# Designing a nanobody against an Alkalibacterium mRNA interferase

Target, the mRNA interferase: MSIPESGDIILVSLDPTKGHEQGGYRPCLVISQTYYNKRVNMCVVLPITHSKKGYPFEVELPSSLKTDGVILTDSINTIDIKARSFKIIETVPDKLLNKCRNNVSKLLGT

Starting nanobody (both chains numbered sequentially): DVQLVESGGGLVQPGGSLRLSCAASESISGGWALAWYRQGPGEQRELVAVIILDDSTDYADSVKGRFTISRDNAKNMVYLLMSNLRPEDTAVYYCNRDPDEPWGQGTQVTVSS

Computed backbone of the complex, before any changes:
């Protein structure tokens, strides 16, 4: 089984929650270190959406990628790799990954 | 933005079959999944079937073995073949790629004797 690595976009099977979120697959950018992901079988991800609202923490995906939309760098999620269905779609350029990590750092005050 | 329009619903007897169609206004990018959802009276919308670019599929437990999702990329179409229909399959059916985008009107499926 492949482990999601830093900079991977994965399609993650989301569990439906009653009264909240509908199920389905959503692309997410993996921002946690590959070393961490392998050690704990978890990864930290940022969801991708087509709903562009112009918020400062939205980062557009370049047209060179298979996945389109914006990365929500203020919506930090942890995914249990063993508990969730996922597929690794592509890996983003390091410059994009670093931009997203920098936004997360700004959010956290570091 | 991509518009997705559902059709093919109707009234059918238990044990019957229907094929739902979903027409996309343009090509769907390969990084996203396409899915059918349904919403019964007074219920929340629930995932029924999903298909991704490599044609991998997944289904809700309640429809496994009875429903088949498929796509025709050349026509920008997604289909849901429903077999052995039951009264509990009665719902408005929607197709969608991203729940954050506007939902279509859906197509009503009614299964009654």
């Amino acid at each position: 089984m492949s482990i999601p690595e830093s900079g991977d976009i994965i399609l993650v099977s989301l569990d439906p929650t009653k009264g909240h979120e509908q199920g389905g697959y959503r692309p997410c950018l993996v921002i946690s270190q590959t070393y961490y992901n392998k050690r704990v079988n978890m990864c930290v991800v940022l969801p991708i959406t087509h709903s562009k609202k112009g918020y400062p923490f939205e980062v557009e995906l370049p047209s060179s990628l298979k996945t389109d939309g914006v990365i929500l760098t203020d919506s930090i999620n942890t995914i249990d790799i063993k508990a969730r269905s996922f597929k690794i779609i592509e890996t983003v350029p390091d410059k994009l990954l670093n931009k997203c990590r920098n936004n997360v750092s700004k959010l956290l005050g570091t | 933005d991509v518009q997705l329009v559902e059709s093919g619903g109707g009234l059918v007897q238990p044990g019957g079959s229907l094929r739902l169609s979903c027409a996309a206004s343009e090509s769907i990018s390969g990084g996203w999944a396409l899915a059918w959802y349904r919403q019964g009276p007074g219920e929340q919308r629930e995932l029924v079937a999903v298909i991704i670019l490599d044609d991998s599929t997944d289904y809700a437990d309640s429809v496994k073995g009875r429903f088949t999702i498929s796509r025709d990329n050349a026509k920008n179409m997604v289909y849901l073949l429903m077999s052995n229909l039951r009264p509990e399959d009665t719902a408005v059916y929607y197709c969608n790629r991203d729940p954050d985008e506007p939902w279509g009107q859906g197509t009503q499926v009614t299964v009654s004797s």

All structures here are computed, so read every effect on binding as a prediction rather than a measurement.

## 1. p.Ser29Ala/p.Asp58Glu

In the binder, CDR1 Ser29 hydrogen-bonds to the backbone of target Lys66, and CDR2 Asp58 grazes target Tyr25. What happens when both change?

Prediction: The candidate ranks higher and becomes the best design so far. Ala29 rests against target Asp68, while Glu58 lies against Tyr25 and hydrogen-bonds to it. Glutamate's extra length probably supplies the reach, though neither replacement can be credited alone.

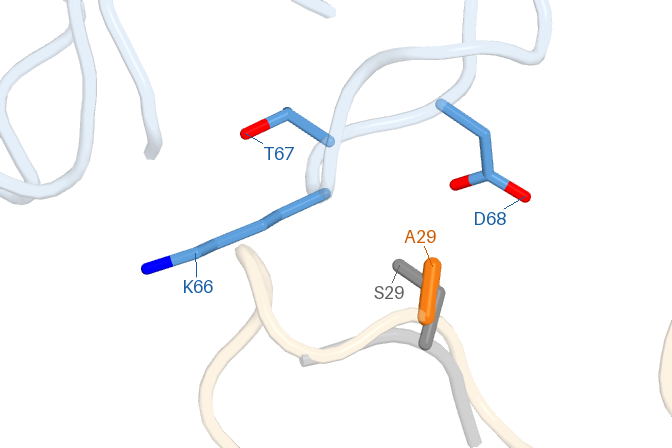
Close-up of p.Ser29Ala near target Lys66, Thr67 and Asp68, with the old side chain gray, the new one orange and target residues blue. Throughout, dashed lines are the polar contacts of just the one model drawn; the discussion ignores those that don't recur across predictions.

## 2. p.Trp32His/p.Pro99Leu

CDR1 Trp32 nestles against target Pro27, Ile48, Thr49 and His50, hydrogen-bonding to His50 and Asp68. CDR3 Pro99 skims target Arg26. How do histidine and leucine compare?

Prediction: This pair is predicted to bind far worse. The binder repositions, with His32 against target Leu11, Pro27, Thr67 and Ile89, and Leu99 along target Gly24 to Arg26. Binder Asp98 loses its salt bridge to Arg26. The smaller ring may not fill tryptophan's site, but either change could contribute.

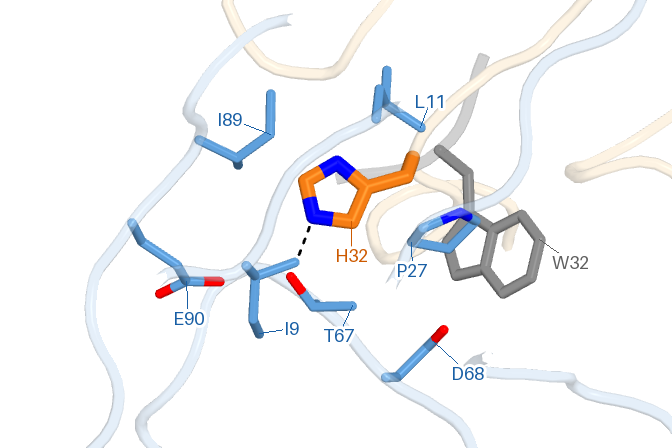
p.Trp32His with target Leu11, Pro27, Thr67 and Ile89.

## 3. p.Leu53Ala/p.Asp98Pro

CDR2 Leu53 brushes target Lys66. CDR3 Asp98 forms a salt bridge with target Arg26 and hydrogen-bonds to the side chain and backbone of target His50. What follows from alanine and proline here?

Prediction: The candidate ranks far lower. Ala53 has no lasting contact, and Pro98 only leans on target Gly24. Losing aspartate's polar network is the likelier cause, although the replacements are not separated.

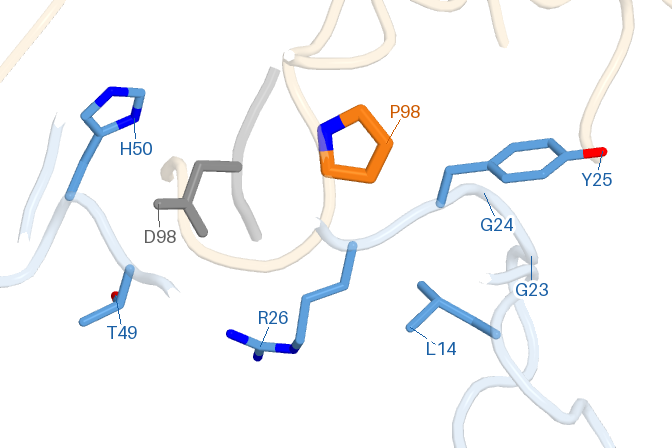
p.Asp98Pro with target Gly24, Arg26 and His50.

## 4. p.Leu53Gly

Binder Leu53 has only its faint contact with target Lys66. What if its side chain goes entirely?

Prediction: The replacement is predicted to be advantageous and is carried forward. Gly53 makes no stable contact, so contacts do not explain the gain. Glycine may let CDR2 bend more comfortably.

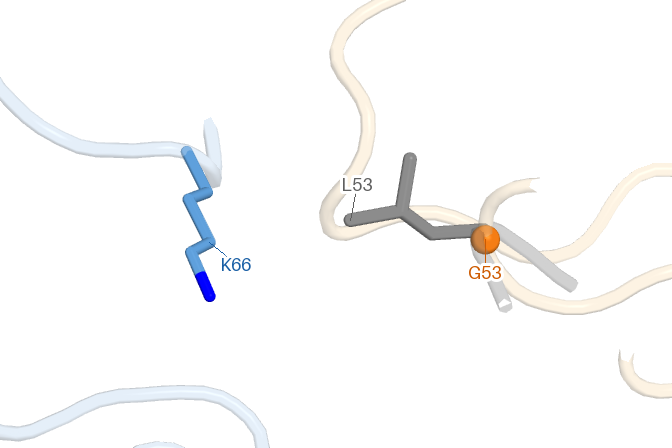
p.Leu53Gly beside target Lys66.

## 5. p.Asp98Tyr/p.Glu101Pro

Binder Asp98 links target Arg26 and His50, and CDR3 Glu101 also lies against His50. How does the loop fare with rings at both positions?

Prediction: It is predicted to bind much more weakly. Tyr98 settles against target Pro27, Ile48, Thr49 and His50, while binder Trp32 loses Ile48 and Thr49. Pro101's backbone hydrogen-bonds to target Ser51. Tyrosine seems to compete for tryptophan's site while giving up a salt bridge, though proline may share the cost.

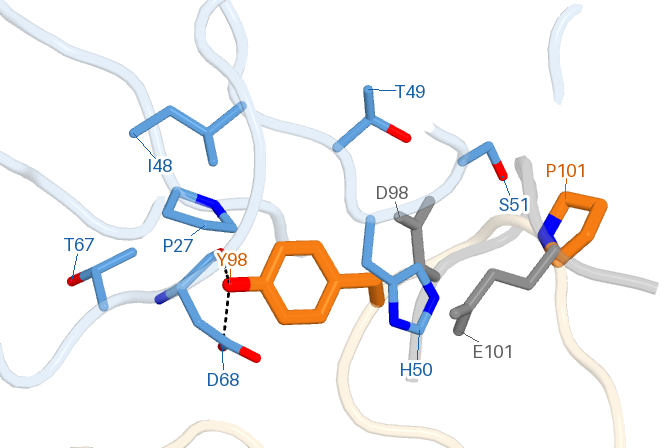
p.Asp98Tyr/p.Glu101Pro with target Pro27, Ile48, Thr49, His50 and Ser51.

## 6. p.Glu101Asp

Binder Glu101 rests against target His50. What does the same charge on a shorter side chain do?

Prediction: The candidate ranks lower. Asp101 has no steady partner, and binder Asp98 no longer sits snugly against His50. A new salt bridge from framework Arg45 to target Glu21 does not compensate. Aspartate is probably too short here.

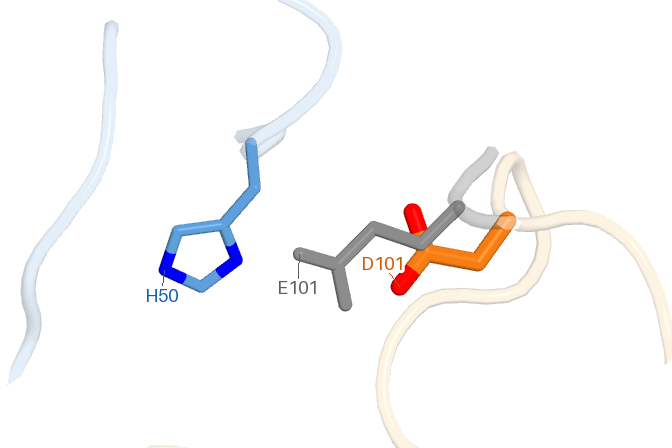
p.Glu101Asp beside target His50.

## 7. p.Pro99Val

Binder Pro99 is in marginal contact with target Arg26. What difference does a branched, nonpolar side chain make?

Prediction: Valine is predicted to be tolerated, leaving the ranking about unchanged, and is not kept. It meets target Leu14, and framework Tyr37 gains contact with target Gln22. Proline's ring appears dispensable, but these additions bring no evident benefit.

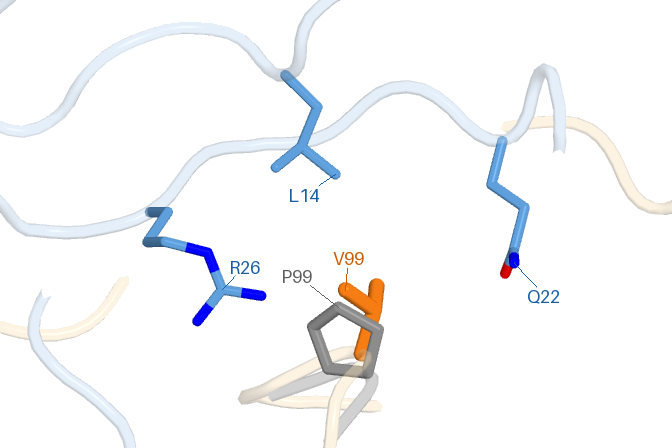
p.Pro99Val with target Leu14, Gln22 and Arg26.

## 8. p.Arg97Ser

CDR3 Arg97 lies against target His50 and hydrogen-bonds to it. How does a small polar residue compare?

Prediction: Serine is predicted to bind worse. It leaves His50 and only grazes target Tyr25. Binder Gly30 also loses its backbone hydrogen bond to target Lys66, and binder Glu58 its snug fit with Tyr25. Serine likely lacks the size to cover His50.

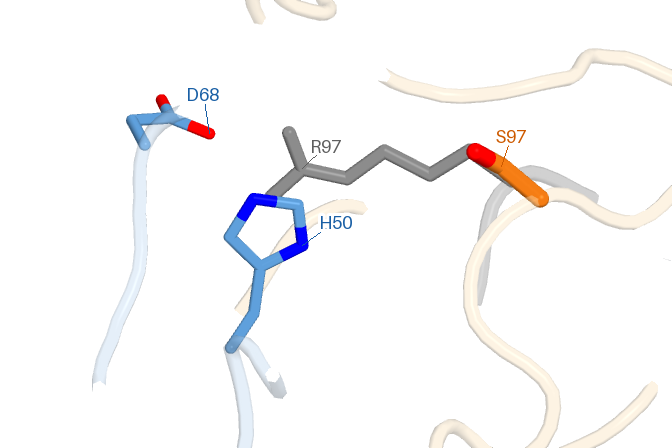
p.Arg97Ser with target His50 and Asp68.

## 9. p.Trp32Tyr/p.Asp100Leu

Binder Trp32 occupies the site between target Pro27, His50 and Asp68. CDR3 Asp100 makes a salt bridge to target Arg26 and a hydrogen bond to target Thr49. What do tyrosine and leucine bring?

Prediction: The pair ranks far lower. The binder's placement is too uncertain to assign new contacts. Tyrosine is smaller than tryptophan and leucine cannot form a salt bridge, so either could be responsible.

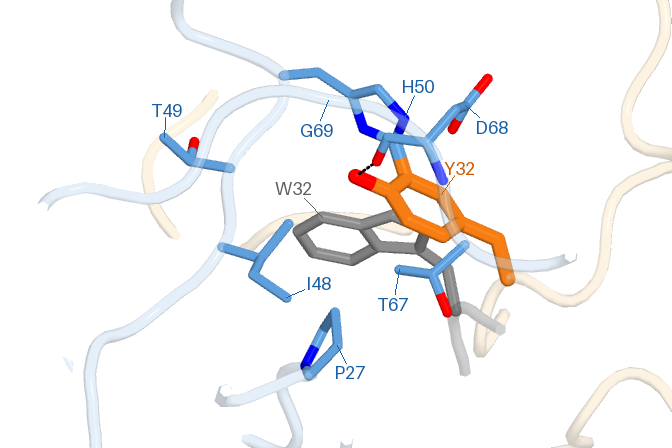
p.Trp32Tyr with target Pro27, Ile48, His50 and Asp68.

## 10. p.Ile52Thr/p.Asp100Asn

CDR2 Ile52 fits against target Leu11, Tyr25 and Lys87, while binder Asp100 engages target Arg26 and Thr49. What is the effect of neutral polar residues at both?

Prediction: Much weaker binding is predicted. Thr52 hardly reaches Tyr25 and Lys87, and Asn100 trades the Arg26 salt bridge for a hydrogen bond. The binder moves, breaking the backbone bonds from its Gly30 and Gly31 to target Lys66. Lost nonpolar bulk and lost charge may both matter.

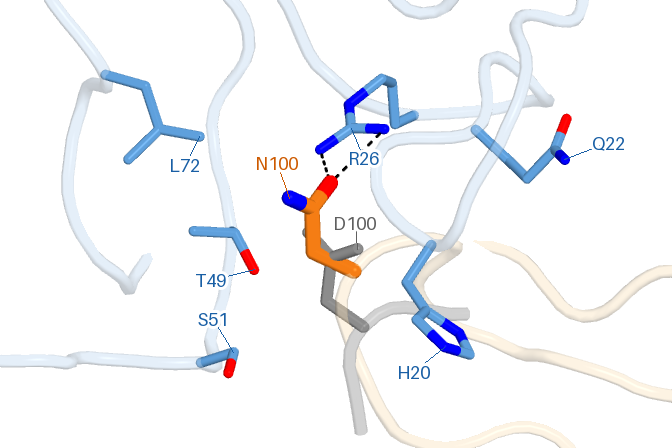
p.Asp100Asn with target Arg26, Thr49 and Ser51.

## 11. p.Ala29Leu/p.Glu101Asp

Binder Ala29 touches target Asp68, and binder Glu101 touches target His50. What comes of enlarging one and shortening the other?

Prediction: Together they are predicted to be strongly damaging. Leu29 finds no stable contact, Asp101 merely skims target His50 and Ser51, and binder Gly30 loses its bond to target Lys66. Asp101 alone costs less, suggesting that leucine adds a penalty, perhaps by unsettling CDR1.

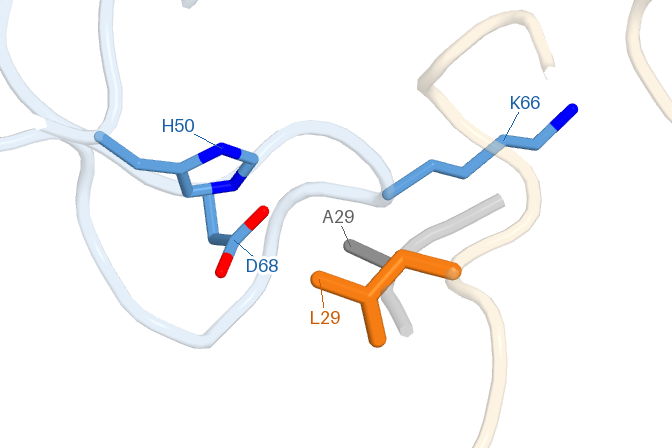
p.Ala29Leu with target His50, Lys66 and Asp68.

## 12. p.Glu58Leu

Binder Glu58 both lies against target Tyr25 and hydrogen-bonds to it. How does a purely nonpolar side chain do?

Prediction: Leucine ranks far lower. It holds no contact, and the binder sits differently, losing the interactions of its Ala29 with target Asp68 and its Gly30 with target Lys66. The bond to Tyr25 may help orient the whole nanobody.

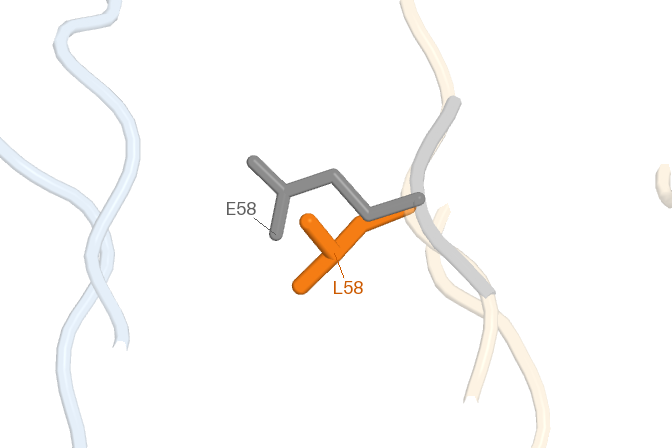
p.Glu58Leu, with the old binder laid onto the new pose and no target residue close enough to draw.

## 13. p.Arg97Tyr

Binder Arg97 offers target His50 both surface contact and a hydrogen bond. What happens with a hydroxyl-bearing ring?

Prediction: The candidate is predicted to bind far worse. Tyr97 lies against His50 without the hydrogen bond, and binder Asp98 and Glu101 lose their close fit with that histidine. Tyrosine may disturb the way CDR3 surrounds it.

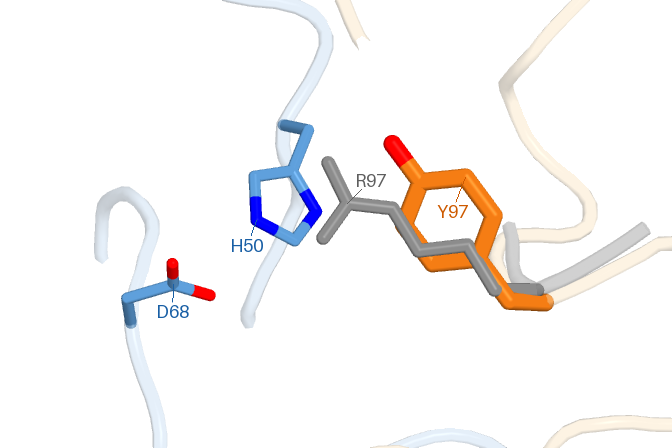
p.Arg97Tyr with target His50 and Asp68.

## 14. p.Arg97Phe

Binder Arg97 is still in place against target His50. What about a ring without the hydroxyl?

Prediction: Phenylalanine ranks about the same, and arginine stays. Phe97 covers His50. Binder Asp98 swaps a hydrogen bond to His50 for one to target Thr49, and binder Glu101 loses its His50 contact. Positive charge thus seems optional. Tyrosine's hydroxyl may be what fits poorly, though the contacts do not show why.

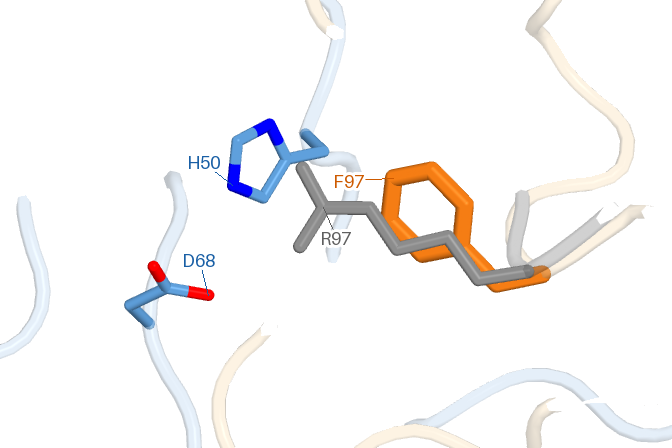
p.Arg97Phe with target His50 and Asp68.

## 15. p.Ile52Glu

Binder Ile52 sits among target Leu11, Tyr25 and Lys87. How does an acid fare near that lysine?

Prediction: It is predicted to be highly damaging. Glu52 does form a salt bridge with Lys87, as does binder Asp54, but it gives up Tyr25, and binder Gly30 loses its bond to target Lys66. Placing a charge against a largely nonpolar patch probably costs more than the bridges return.

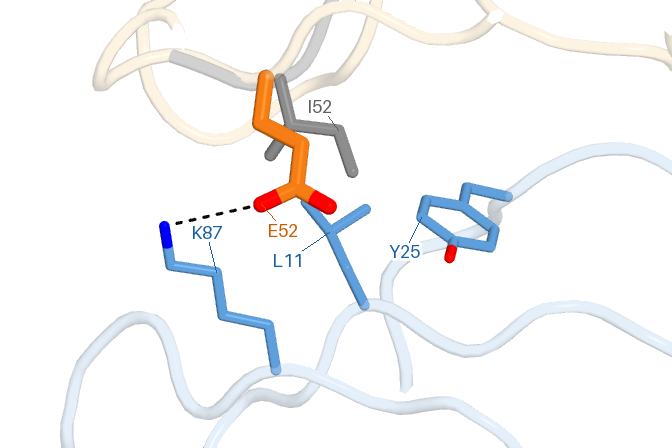
p.Ile52Glu with target Leu11, Tyr25 and Lys87.

## 16. p.Trp32Ala

Binder Trp32 contacts target Pro27, Ile48, Thr49, His50 and Asp68. What does trimming it to a methyl group do?

Prediction: The candidate ranks far lower. Ala32 scarcely reaches His50 and Asp68, and the binder moves, losing even the hydrogen bond from its Glu58 to target Tyr25. This lone replacement supports tryptophan's role as an anchor.

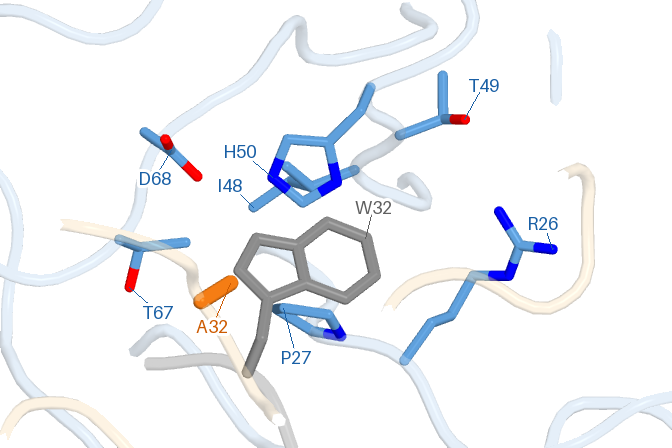
p.Trp32Ala with target Pro27, Ile48, Thr49, His50 and Asp68.

## 17. p.Glu101Leu

Binder Glu101 leans on target His50. How does an uncharged side chain of similar bulk compare?

Prediction: Leucine is predicted to bind more weakly. It keeps the His50 contact, and framework Gln44 gains one with target His20, so contacts do not explain the drop. Since aspartate also ranks lower, both length and polarity may count.

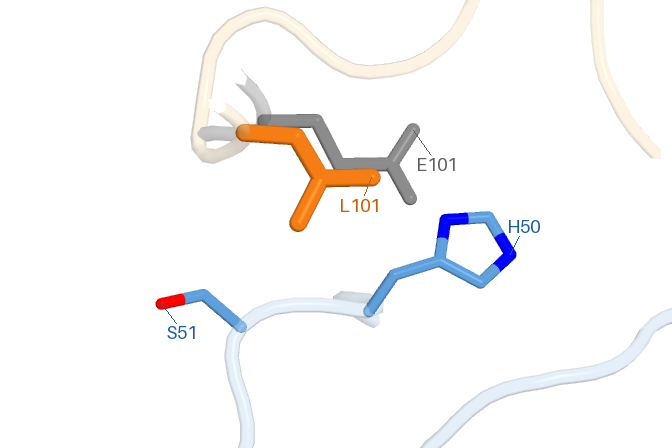
p.Glu101Leu with target His50 and Ser51.

## 18. p.Pro99Thr

Binder Pro99 only brushes target Arg26. What does a branched side chain with a hydroxyl do?

Prediction: This candidate is predicted to bind more tightly and becomes the best design so far. Thr99 hydrogen-bonds to Arg26, and binder Ser56 gains a hydrogen bond to target Lys87. Similarly shaped valine makes no clear difference, which points to the hydroxyl.

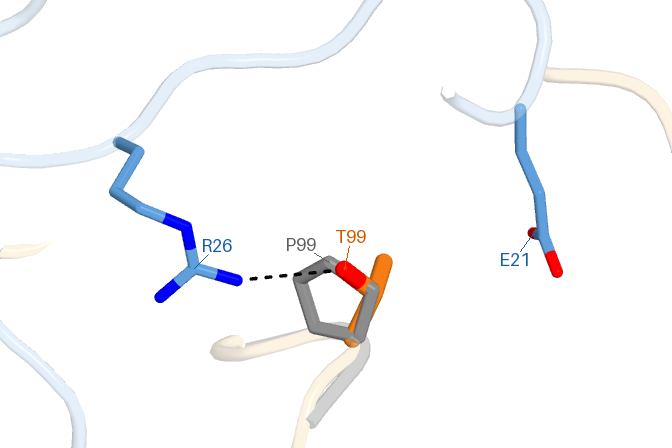
p.Pro99Thr with target Glu21 and Arg26.

## 19. p.Glu58Ile

Binder Glu58 is hydrogen-bonded to target Tyr25 and rests against it. How does isoleucine fare?

Prediction: It ranks far lower and is not kept. The modelled arrangement is too unreliable to read contacts from. Like leucine, isoleucine lacks a side-chain hydrogen-bonding group, which plausibly explains both results.

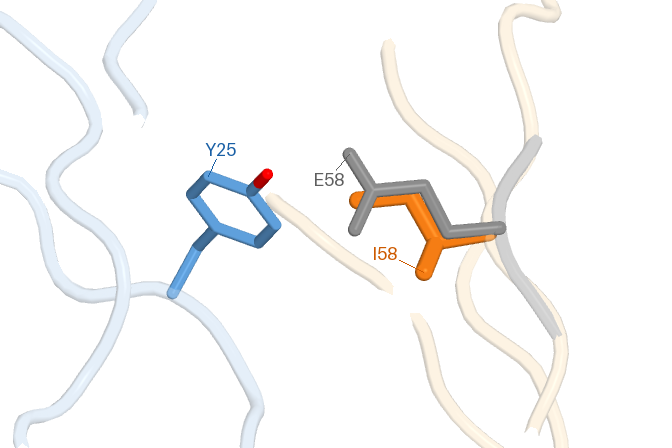
p.Glu58Ile near target Tyr25, with the variant laid onto the earlier design's pose.

## The final design

Candidate 18 is the best overall, carrying p.Ser29Ala/p.Leu53Gly/p.Asp58Glu/p.Pro99Thr. It is predicted to bind far better than the starting nanobody, with a confidently modelled interface.

Final sequence: DVQLVESGGGLVQPGGSLRLSCAASESIAGGWALAWYRQGPGEQRELVAVIIGDDSTEYADSVKGRFTISRDNAKNMVYLLMSNLRPEDTAVYYCNRDTDEPWGQGTQVTVSS

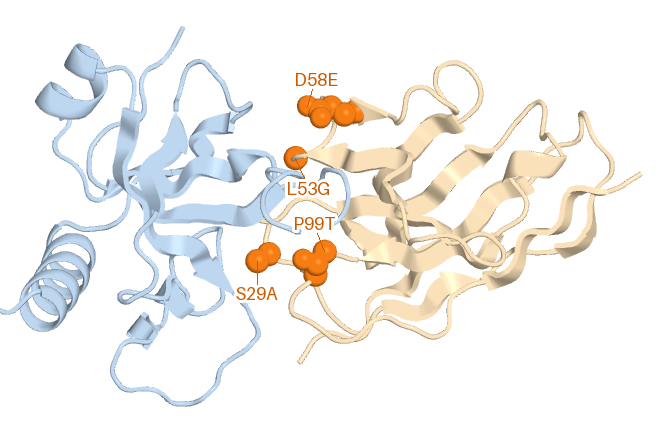
The whole final complex, with the target pale blue, the binder pale orange and side chains that differ from the start as orange spheres.

## What this target wants from a binder

The predictions favor tryptophan at binder position 32, filling the site lined by target Pro27, Ile48, Thr49, His50 and Asp68. Nearby, a small residue at 29 accompanies backbone bonds from binder Gly30 and Gly31 to target Lys66.

In CDR2, they favor nonpolar Ile52 against target Tyr25 and Lys87, glycine at 53, and Glu58 reaching Tyr25 with a hydrogen bond.

In CDR3, they favor Asp98, Thr99 and Asp100 as polar partners for target Arg26, although the aspartates are only ever replaced alongside other changes. Target His50 is best flanked by binder Glu101 and by arginine or phenylalanine at 97.

The predictions argue against shrinking binder Trp32, an acid at 52, leucine or isoleucine at 58, serine or tyrosine at 97, and aspartate or leucine at 101. A new salt bridge or added contact is no guarantee of a higher rank, especially when it comes at the expense of these interactions.